# Minibinder design review: antibiotic biosynthesis monooxygenase

The target was a bacterial antibiotic biosynthesis monooxygenase.

Target sequence: MHSSQTGTQPVTVVITCTIQPDKLELARRELRAVIRQVMALEPACLGIRVHEDARAPNRWLIVEQWASEAAFTGPHMQQPHMQAFMQTAQTFLDGQADFGFWHETLAT

Starting binder sequence: GRLERLVAAFARSLERVESSPEPSLEDVLRLARDMRAAAKEYAALGISDEEFQEQYALFRRLSSEYFRRHPEDIPLAIEYYEANQ

Nothing here was measured: all structures and effects on binding were computational predictions.

## Helix 2, its adjoining loop and the outer helices

Trial 1 made G46K in the binder loop after helix 2, where glycine had no consistent contact with the target. As modeled, the mutation appeared to enhance binding over the starting design. Lys46 formed a salt bridge with target Glu104, and binder Gln53 gained a hydrogen bond to target Ser68. The long, positive side chain probably helped by reaching a charge that glycine could not. This variant became the reference, the best design so far and the basis for the next mutation.

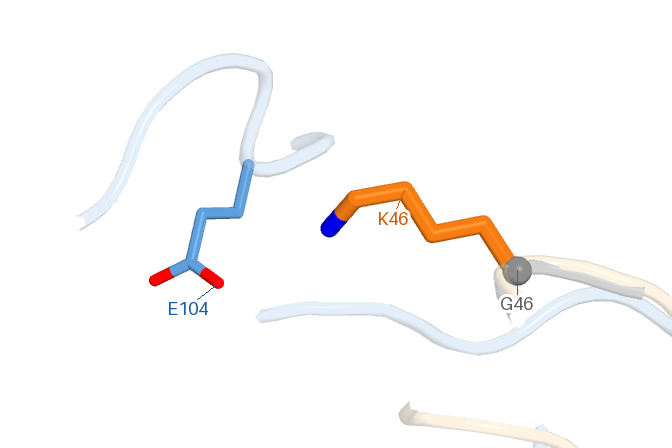
G46K beside target Glu104, with the old residue in gray, the new one in orange and the target's in blue. Each close-up shows one of several predicted models, with close polar atoms joined by dashes; the description keeps to bonds found in a majority of the models.

Trial 2 combined M35A and Y42F in helix 2. Met35 had rested against target Pro43 and Ala44, while Tyr42 only grazed target His2 and Pro10. When both mutations went into the binder, predicted affinity fell sharply, and the reference was kept. The variant could not be placed reliably on the target. It had lost both nonpolar bulk and a hydroxyl, and this trial could not separate their effects.

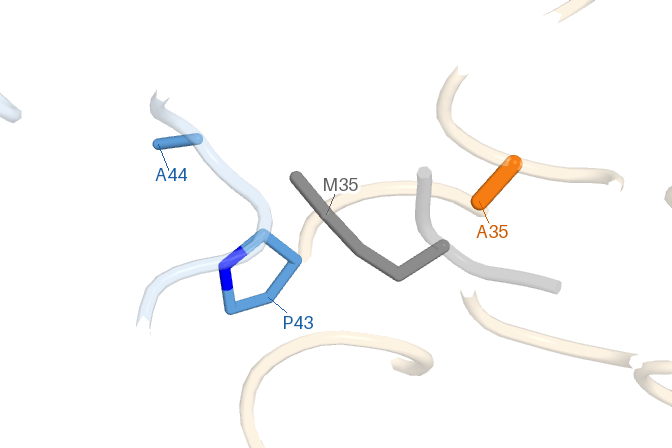
M35A with target Pro43 and Ala44.

Trial 3 paired L3Q in helix 1 with I74H in helix 4. Leu3 had no regular partner on the target, and Ile74 lightly brushed target Gln37 and Leu41. In this binder, the pair greatly reduced predicted binding and was dropped. No dependable binding arrangement emerged. Such sparse contacts did not explain the loss, though replacing two hydrophobic residues with more polar ones may have disturbed the binder's own helix packing.

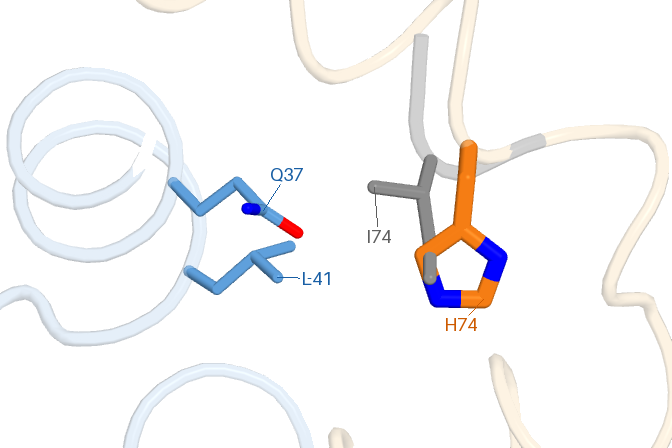
I74H overlaid on the reference pose, near target Gln37 and Leu41.

## The surface facing target residues 36 to 45

Trial 4 introduced Y56L and F59N in helix 3. Tyr56 had lain against target Ala44 and Ala71, and Phe59 against target Pro43. The computed effect on binding was favorable, and both mutations entered the reference. Leu56 kept only the Ala44 contact, Asn59 scarcely reached Pro43, and binder Ser48 stopped packing against target Thr8. Helix 2, however, gained contacts: binder Ala32 met target Pro43, and binder Arg36 packed against target Met39 and hydrogen-bonded to the backbone of target Glu42. Smaller side chains on helix 3 may have let helix 2 settle closer, but neither mutation could be credited alone.

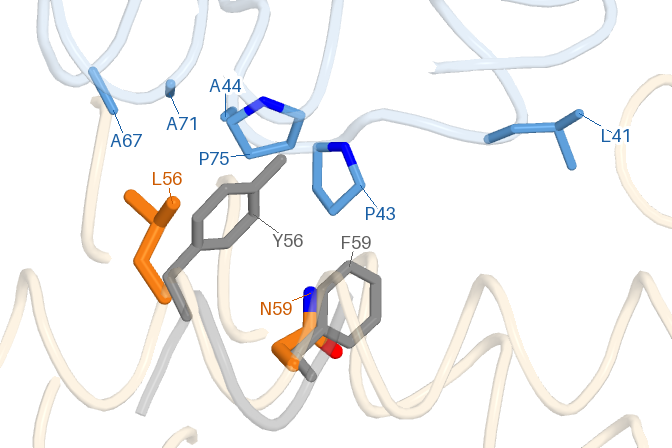
Y56L and F59N among target residues including Pro43, Ala44 and Ala71.

Trial 5 made I47M in the loop and Y81F in helix 4. Ile47 had skimmed target Pro10, and Tyr81 had covered target Met39 and Ala40. The prediction for the pair was a probable impairment, so neither was retained. Met47 still made only glancing contact, while Phe81 kept Ala40 but lost Met39. The tyrosine hydroxyl may have helped position the ring, although a cost from the more flexible methionine could not be excluded.

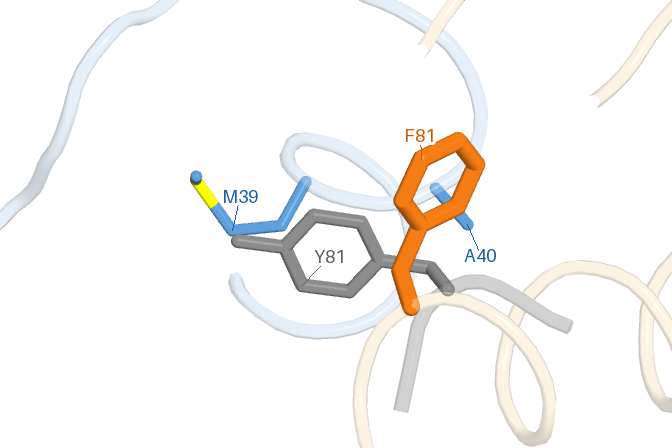
Y81F against target Met39 and Ala40.

Trial 6 tested M35K, replacing the helix 2 methionine that touched target Pro43 and Ala44. The modeled mutation appeared to impair binding severely, and the reference stood. There was no trustworthy complex to inspect. A plausible cause was the cost of burying a charge against two nonpolar residues that could not replace the water around it.

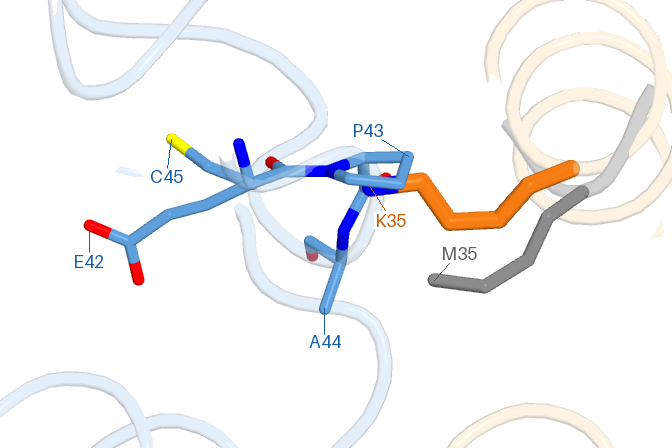
M35K overlaid on the reference pose, with target Glu42, Pro43, Ala44 and Cys45.

Trial 7 made I78K in helix 4, where isoleucine had packed against Arg36 and Ala40 on a target helix. With lysine in the binder, expected affinity dropped steeply, and the mutation was set aside. The binder's position became uncertain. Lysine probably spoiled a hydrophobic contact while also bringing a positive charge close to the target's arginine.

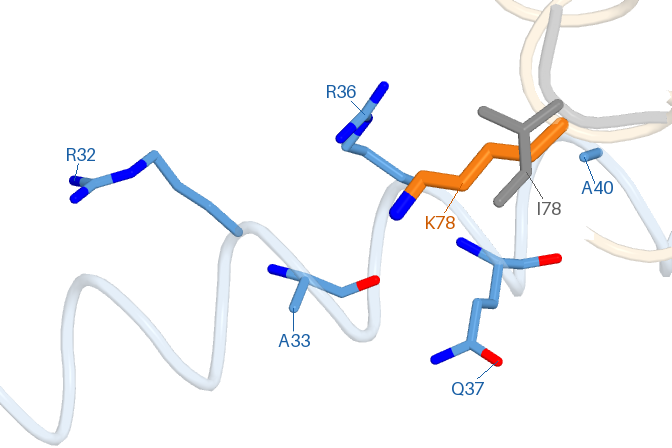
I78K overlaid on the reference pose, near target Arg36, Gln37 and Ala40.

Trial 8 combined R36M in helix 2 with S48T in the loop. Binder Arg36 had hydrogen-bonded to the target backbone at Met39, Glu42 and Cys45 and packed against Met39 and Pro43; binder Ser48 had touched target Gln9. Together the mutations reduced modeled binding by a wide margin and were discarded. No reliable placement was found. Methionine cannot donate arginine's hydrogen bonds to backbone carbonyls, which offered a likely explanation, but its effect was not isolated from that of the branched threonine.

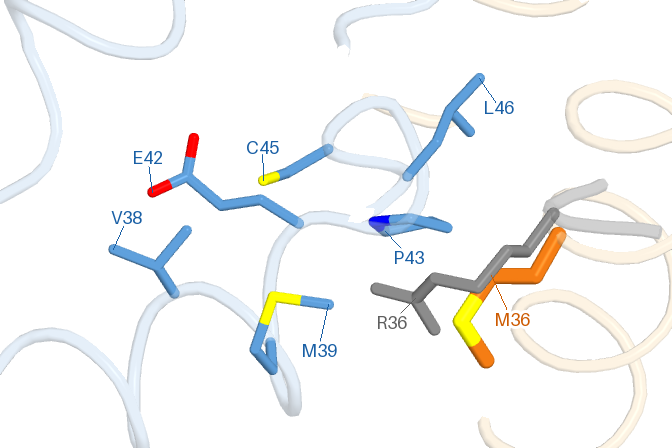
R36M overlaid on the reference pose, facing target Met39, Glu42, Pro43 and Cys45.

Trial 9 made M35A alone, shortening the side chain that lay on target Pro43 and Ala44. Its predicted effect on binding was favorable, and it joined the reference. Ala35 touched only Pro43, but binder Ser48 gained a hydrogen bond to the backbone of target Ser3 and packing against target Thr8, and binder Arg60 reached target Gln79. A small nonpolar residue seemed to allow a closer fit. This cast suspicion on Y42F in trial 2, although helix 3 had also changed since then.

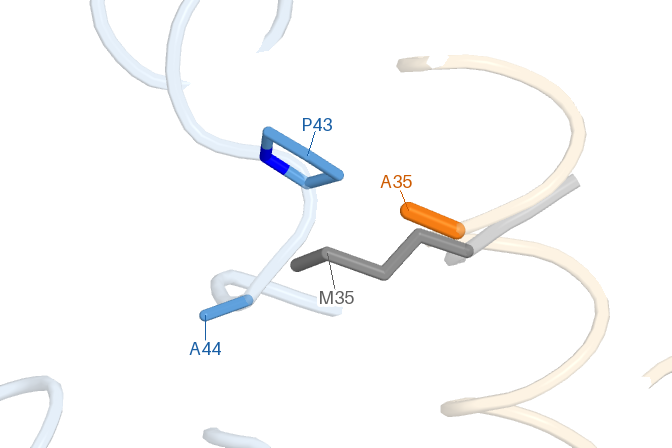
M35A beside target Pro43 and Ala44.

Trial 10 placed R60H in helix 3. Arg60 had hydrogen-bonded to the backbone of target Leu41 and leaned on target Pro75 and Gln79. The prediction was a probable wash, leaving the reference unchanged. His60 preserved the packing without the hydrogen bond, and binder Arg36 lost its bonds to the target backbone at Glu42 and Cys45. Those particular bonds apparently contributed little net benefit.

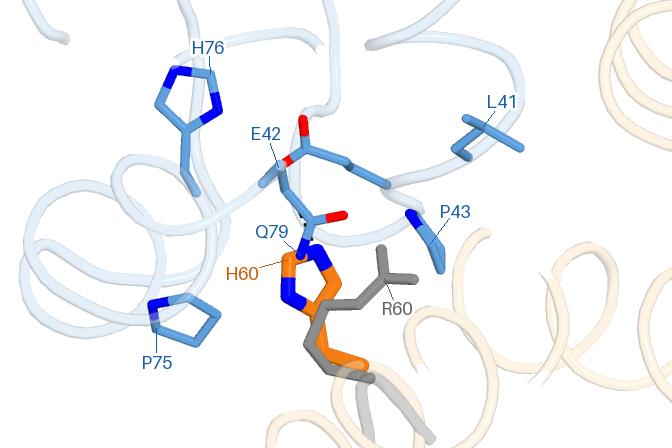
R60H near target Leu41, Pro75 and Gln79.

## The binder's aromatic positions

Trial 11 made Y81L, removing the helix 4 ring that lay over target Met39 and Ala40. In the model, this appeared to weaken binding drastically, and Tyr81 stayed. The variant had no well-defined position on the target. Leucine is hydrophobic but shorter than tyrosine, and it probably could not substitute for the broad ring and its hydroxyl.

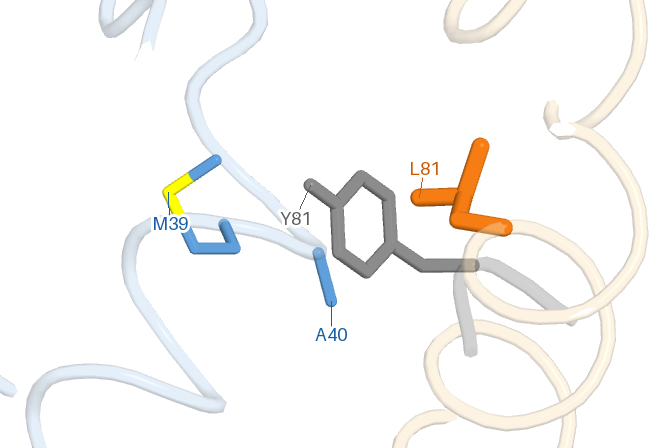
Y81L with target Met39 and Ala40.

Trial 12 joined Y42F in helix 2 with N59F, which restored the original ring in helix 3. Tyr42 had packed against target His2, and Asn59 had only just reached target Pro43. Once the pair was introduced, computed affinity fell far below that of the reference, and neither was kept. The binder shifted: Phe59 met Pro43, but Phe42 had no lasting target contact. Binder Arg36 and Ser48 lost their hydrogen bonds to the target backbone at Glu42 and Ser3, respectively, and binder Lys40 left target Leu46. Both variants containing Y42F had fared badly, suggesting a role for the hydroxyl, though renewed bulk at position 59 could also have contributed.

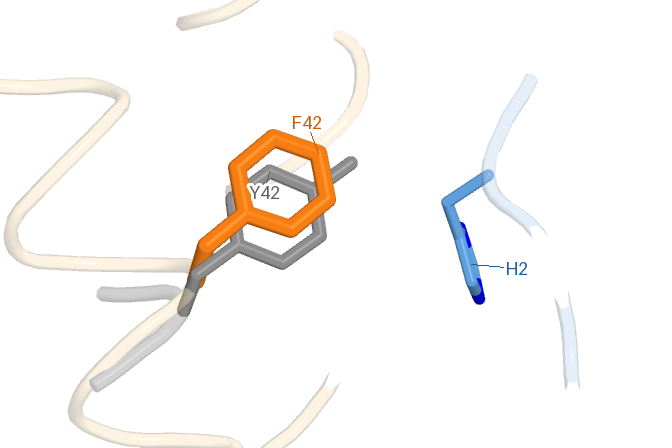
Y42F with target His2.

Trial 13 tested Y81I, again replacing the tyrosine on target Met39 and Ala40. In this binder, isoleucine reduced predicted binding and was not adopted. Ile81 still touched both residues, while binder Gln53 lost a hydrogen bond to the backbone of target Thr8. Reaching the same partners was apparently insufficient; a branched side chain may have seated the binder differently from a flat ring.

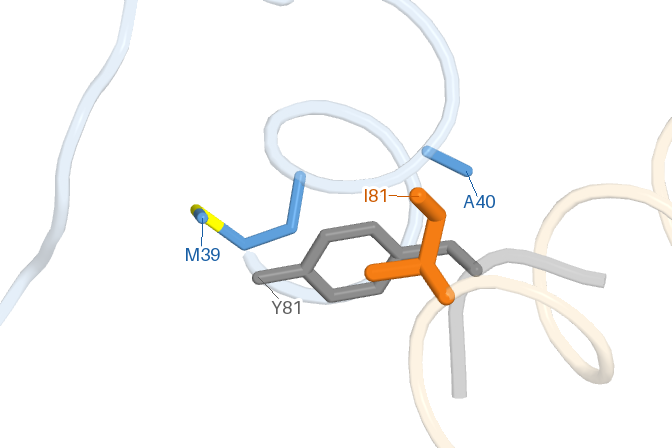
Y81I against target Met39 and Ala40.

## The loop and helix 3

Trial 14 made K46Q at the loop lysine that formed a salt bridge with target Glu104. The modeled effect on binding was about neutral, and Lys46 remained. Gln46 hydrogen-bonded to the backbone of Glu104 instead. A long polar side chain that reached this residue therefore seemed sufficient, with or without a charge.

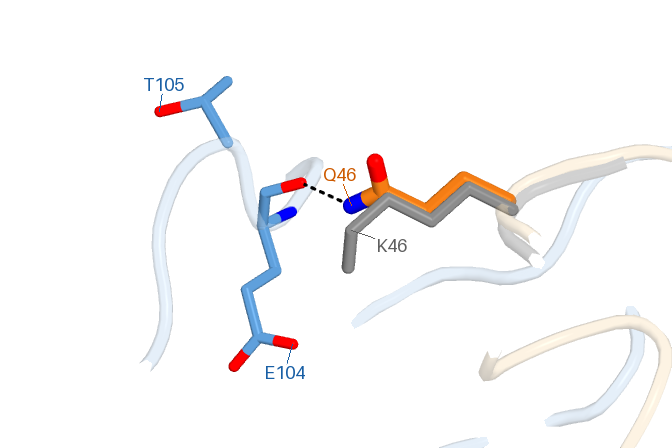
K46Q near target Glu104 and Thr105.

Trial 15 combined D49S in the loop with F67Y in helix 3. Asp49 had hydrogen-bonded to target His2, and Phe67 had rested on target Leu41. The prediction was a probable improvement, and the variant became the reference. Ser49 made no persistent contact, and Tyr67 stayed on Leu41. Binder Ser48 exchanged its hydrogen bond to the target backbone at Ser3 for one at Thr8, binder Arg36 lost its bond to target Glu42, and binder Lys40 parted from target Leu46. These contacts did not clearly explain the gain or show which mutation caused it.

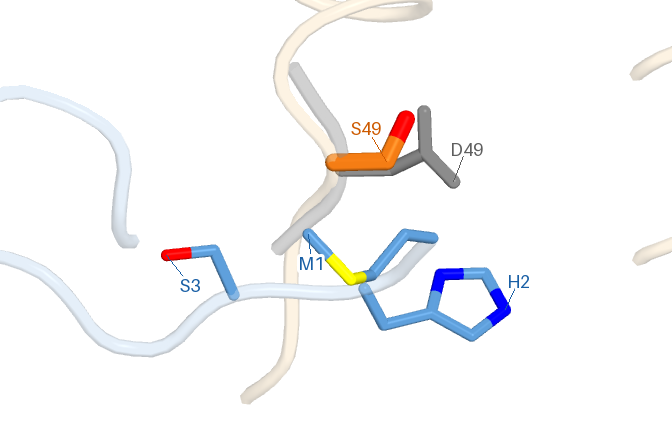
D49S with target Met1, His2 and Ser3.

Trial 16 introduced R60N, replacing the arginine that bonded to the backbone of target Leu41 and touched target Pro75. As modeled, it appeared to leave binding essentially unaffected, so the reference was retained. Asn60 kept Pro75 but not the hydrogen bond. Elsewhere, target His2 gained packing from binder Leu3 and a hydrogen bond from binder Tyr42. A shorter polar residue seemed adequate beside the proline.

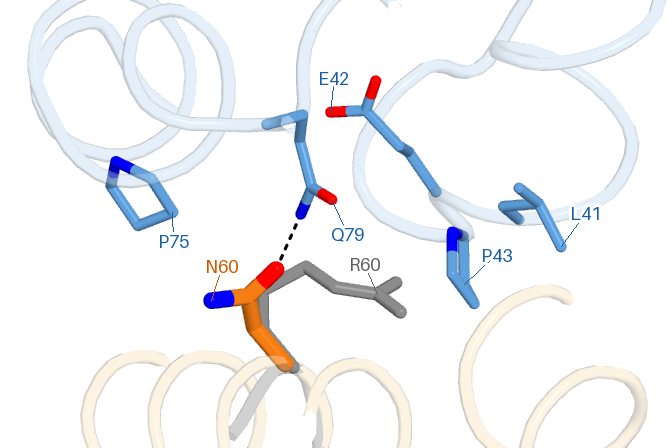
R60N among target Leu41, Pro75 and Gln79.

Trial 17 made R60E, reversing the charge of the same residue next to target Leu41 and Pro75. With glutamate in the binder, predicted affinity roughly held, and Arg60 was kept. Glu60 sat near the like charge of target Glu42, but it packed against Pro75 and hydrogen-bonded to target Gln79, while binder Leu56 regained target Ala44. The new contacts may have offset the repulsion.

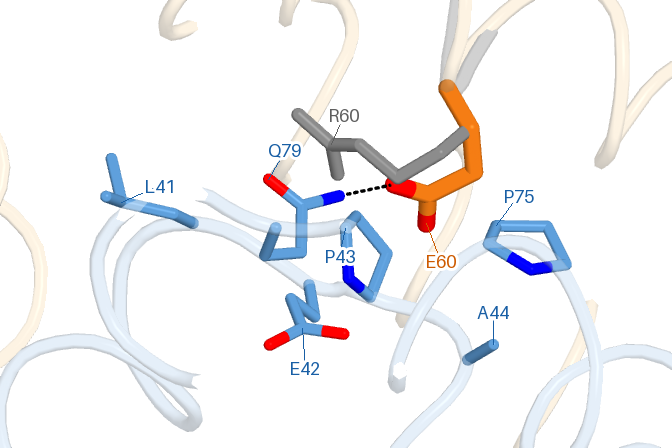
R60E near target Glu42, Pro75 and Gln79.

## The interface as a whole

The best design came from trial 15 and carried M35A, G46K, D49S, Y56L, F59N and F67Y. It was predicted to bind far better than the starting design, with a confidently modeled interface.

Final binder sequence: GRLERLVAAFARSLERVESSPEPSLEDVLRLARDARAAAKEYAALKISSEEFQEQLALNRRLSSEYYRRHPEDIPLAIEYYEANQ

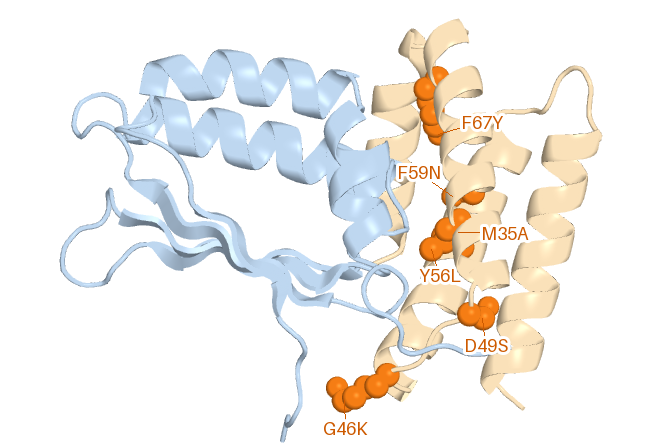
The whole final complex, with the target in pale blue, the binder in pale orange and side chains that differ from the start as orange spheres.

The predictions favored a binder built around target residues 36 to 43. On helix 2, that meant a small nonpolar Ala35 against target Pro43, and Arg36 donating a hydrogen bond to the backbone of target Met39. On helix 4, it meant hydrophobic Ile78 against the target helix, Tyr81 over target Met39 and Ala40, and Glu82, which was never varied, paired with target Arg36. On helix 3, the smaller Leu56 and Asn59 were preferred as a pair, with an aromatic residue at position 67 on target Leu41.

Around this center, the favored design made polar contacts: a long side chain at binder position 46 reached target Glu104, Ser48 and Gln53 bonded to the backbone of target Thr8, Gln53 also engaged target Ala67 and Ser68, and Ser64 bonded to target Gln79. Binder position 60 accepted positive, neutral and negative side chains, all touching target Pro75.

The predictions argued against lysine at binder positions 35 or 78 and against aliphatic replacements for Tyr81. On the less direct evidence of paired mutations, they also favored keeping binder Arg36, the hydroxyls of Tyr42 and Tyr81, and the hydrophobic Leu3 and Ile74.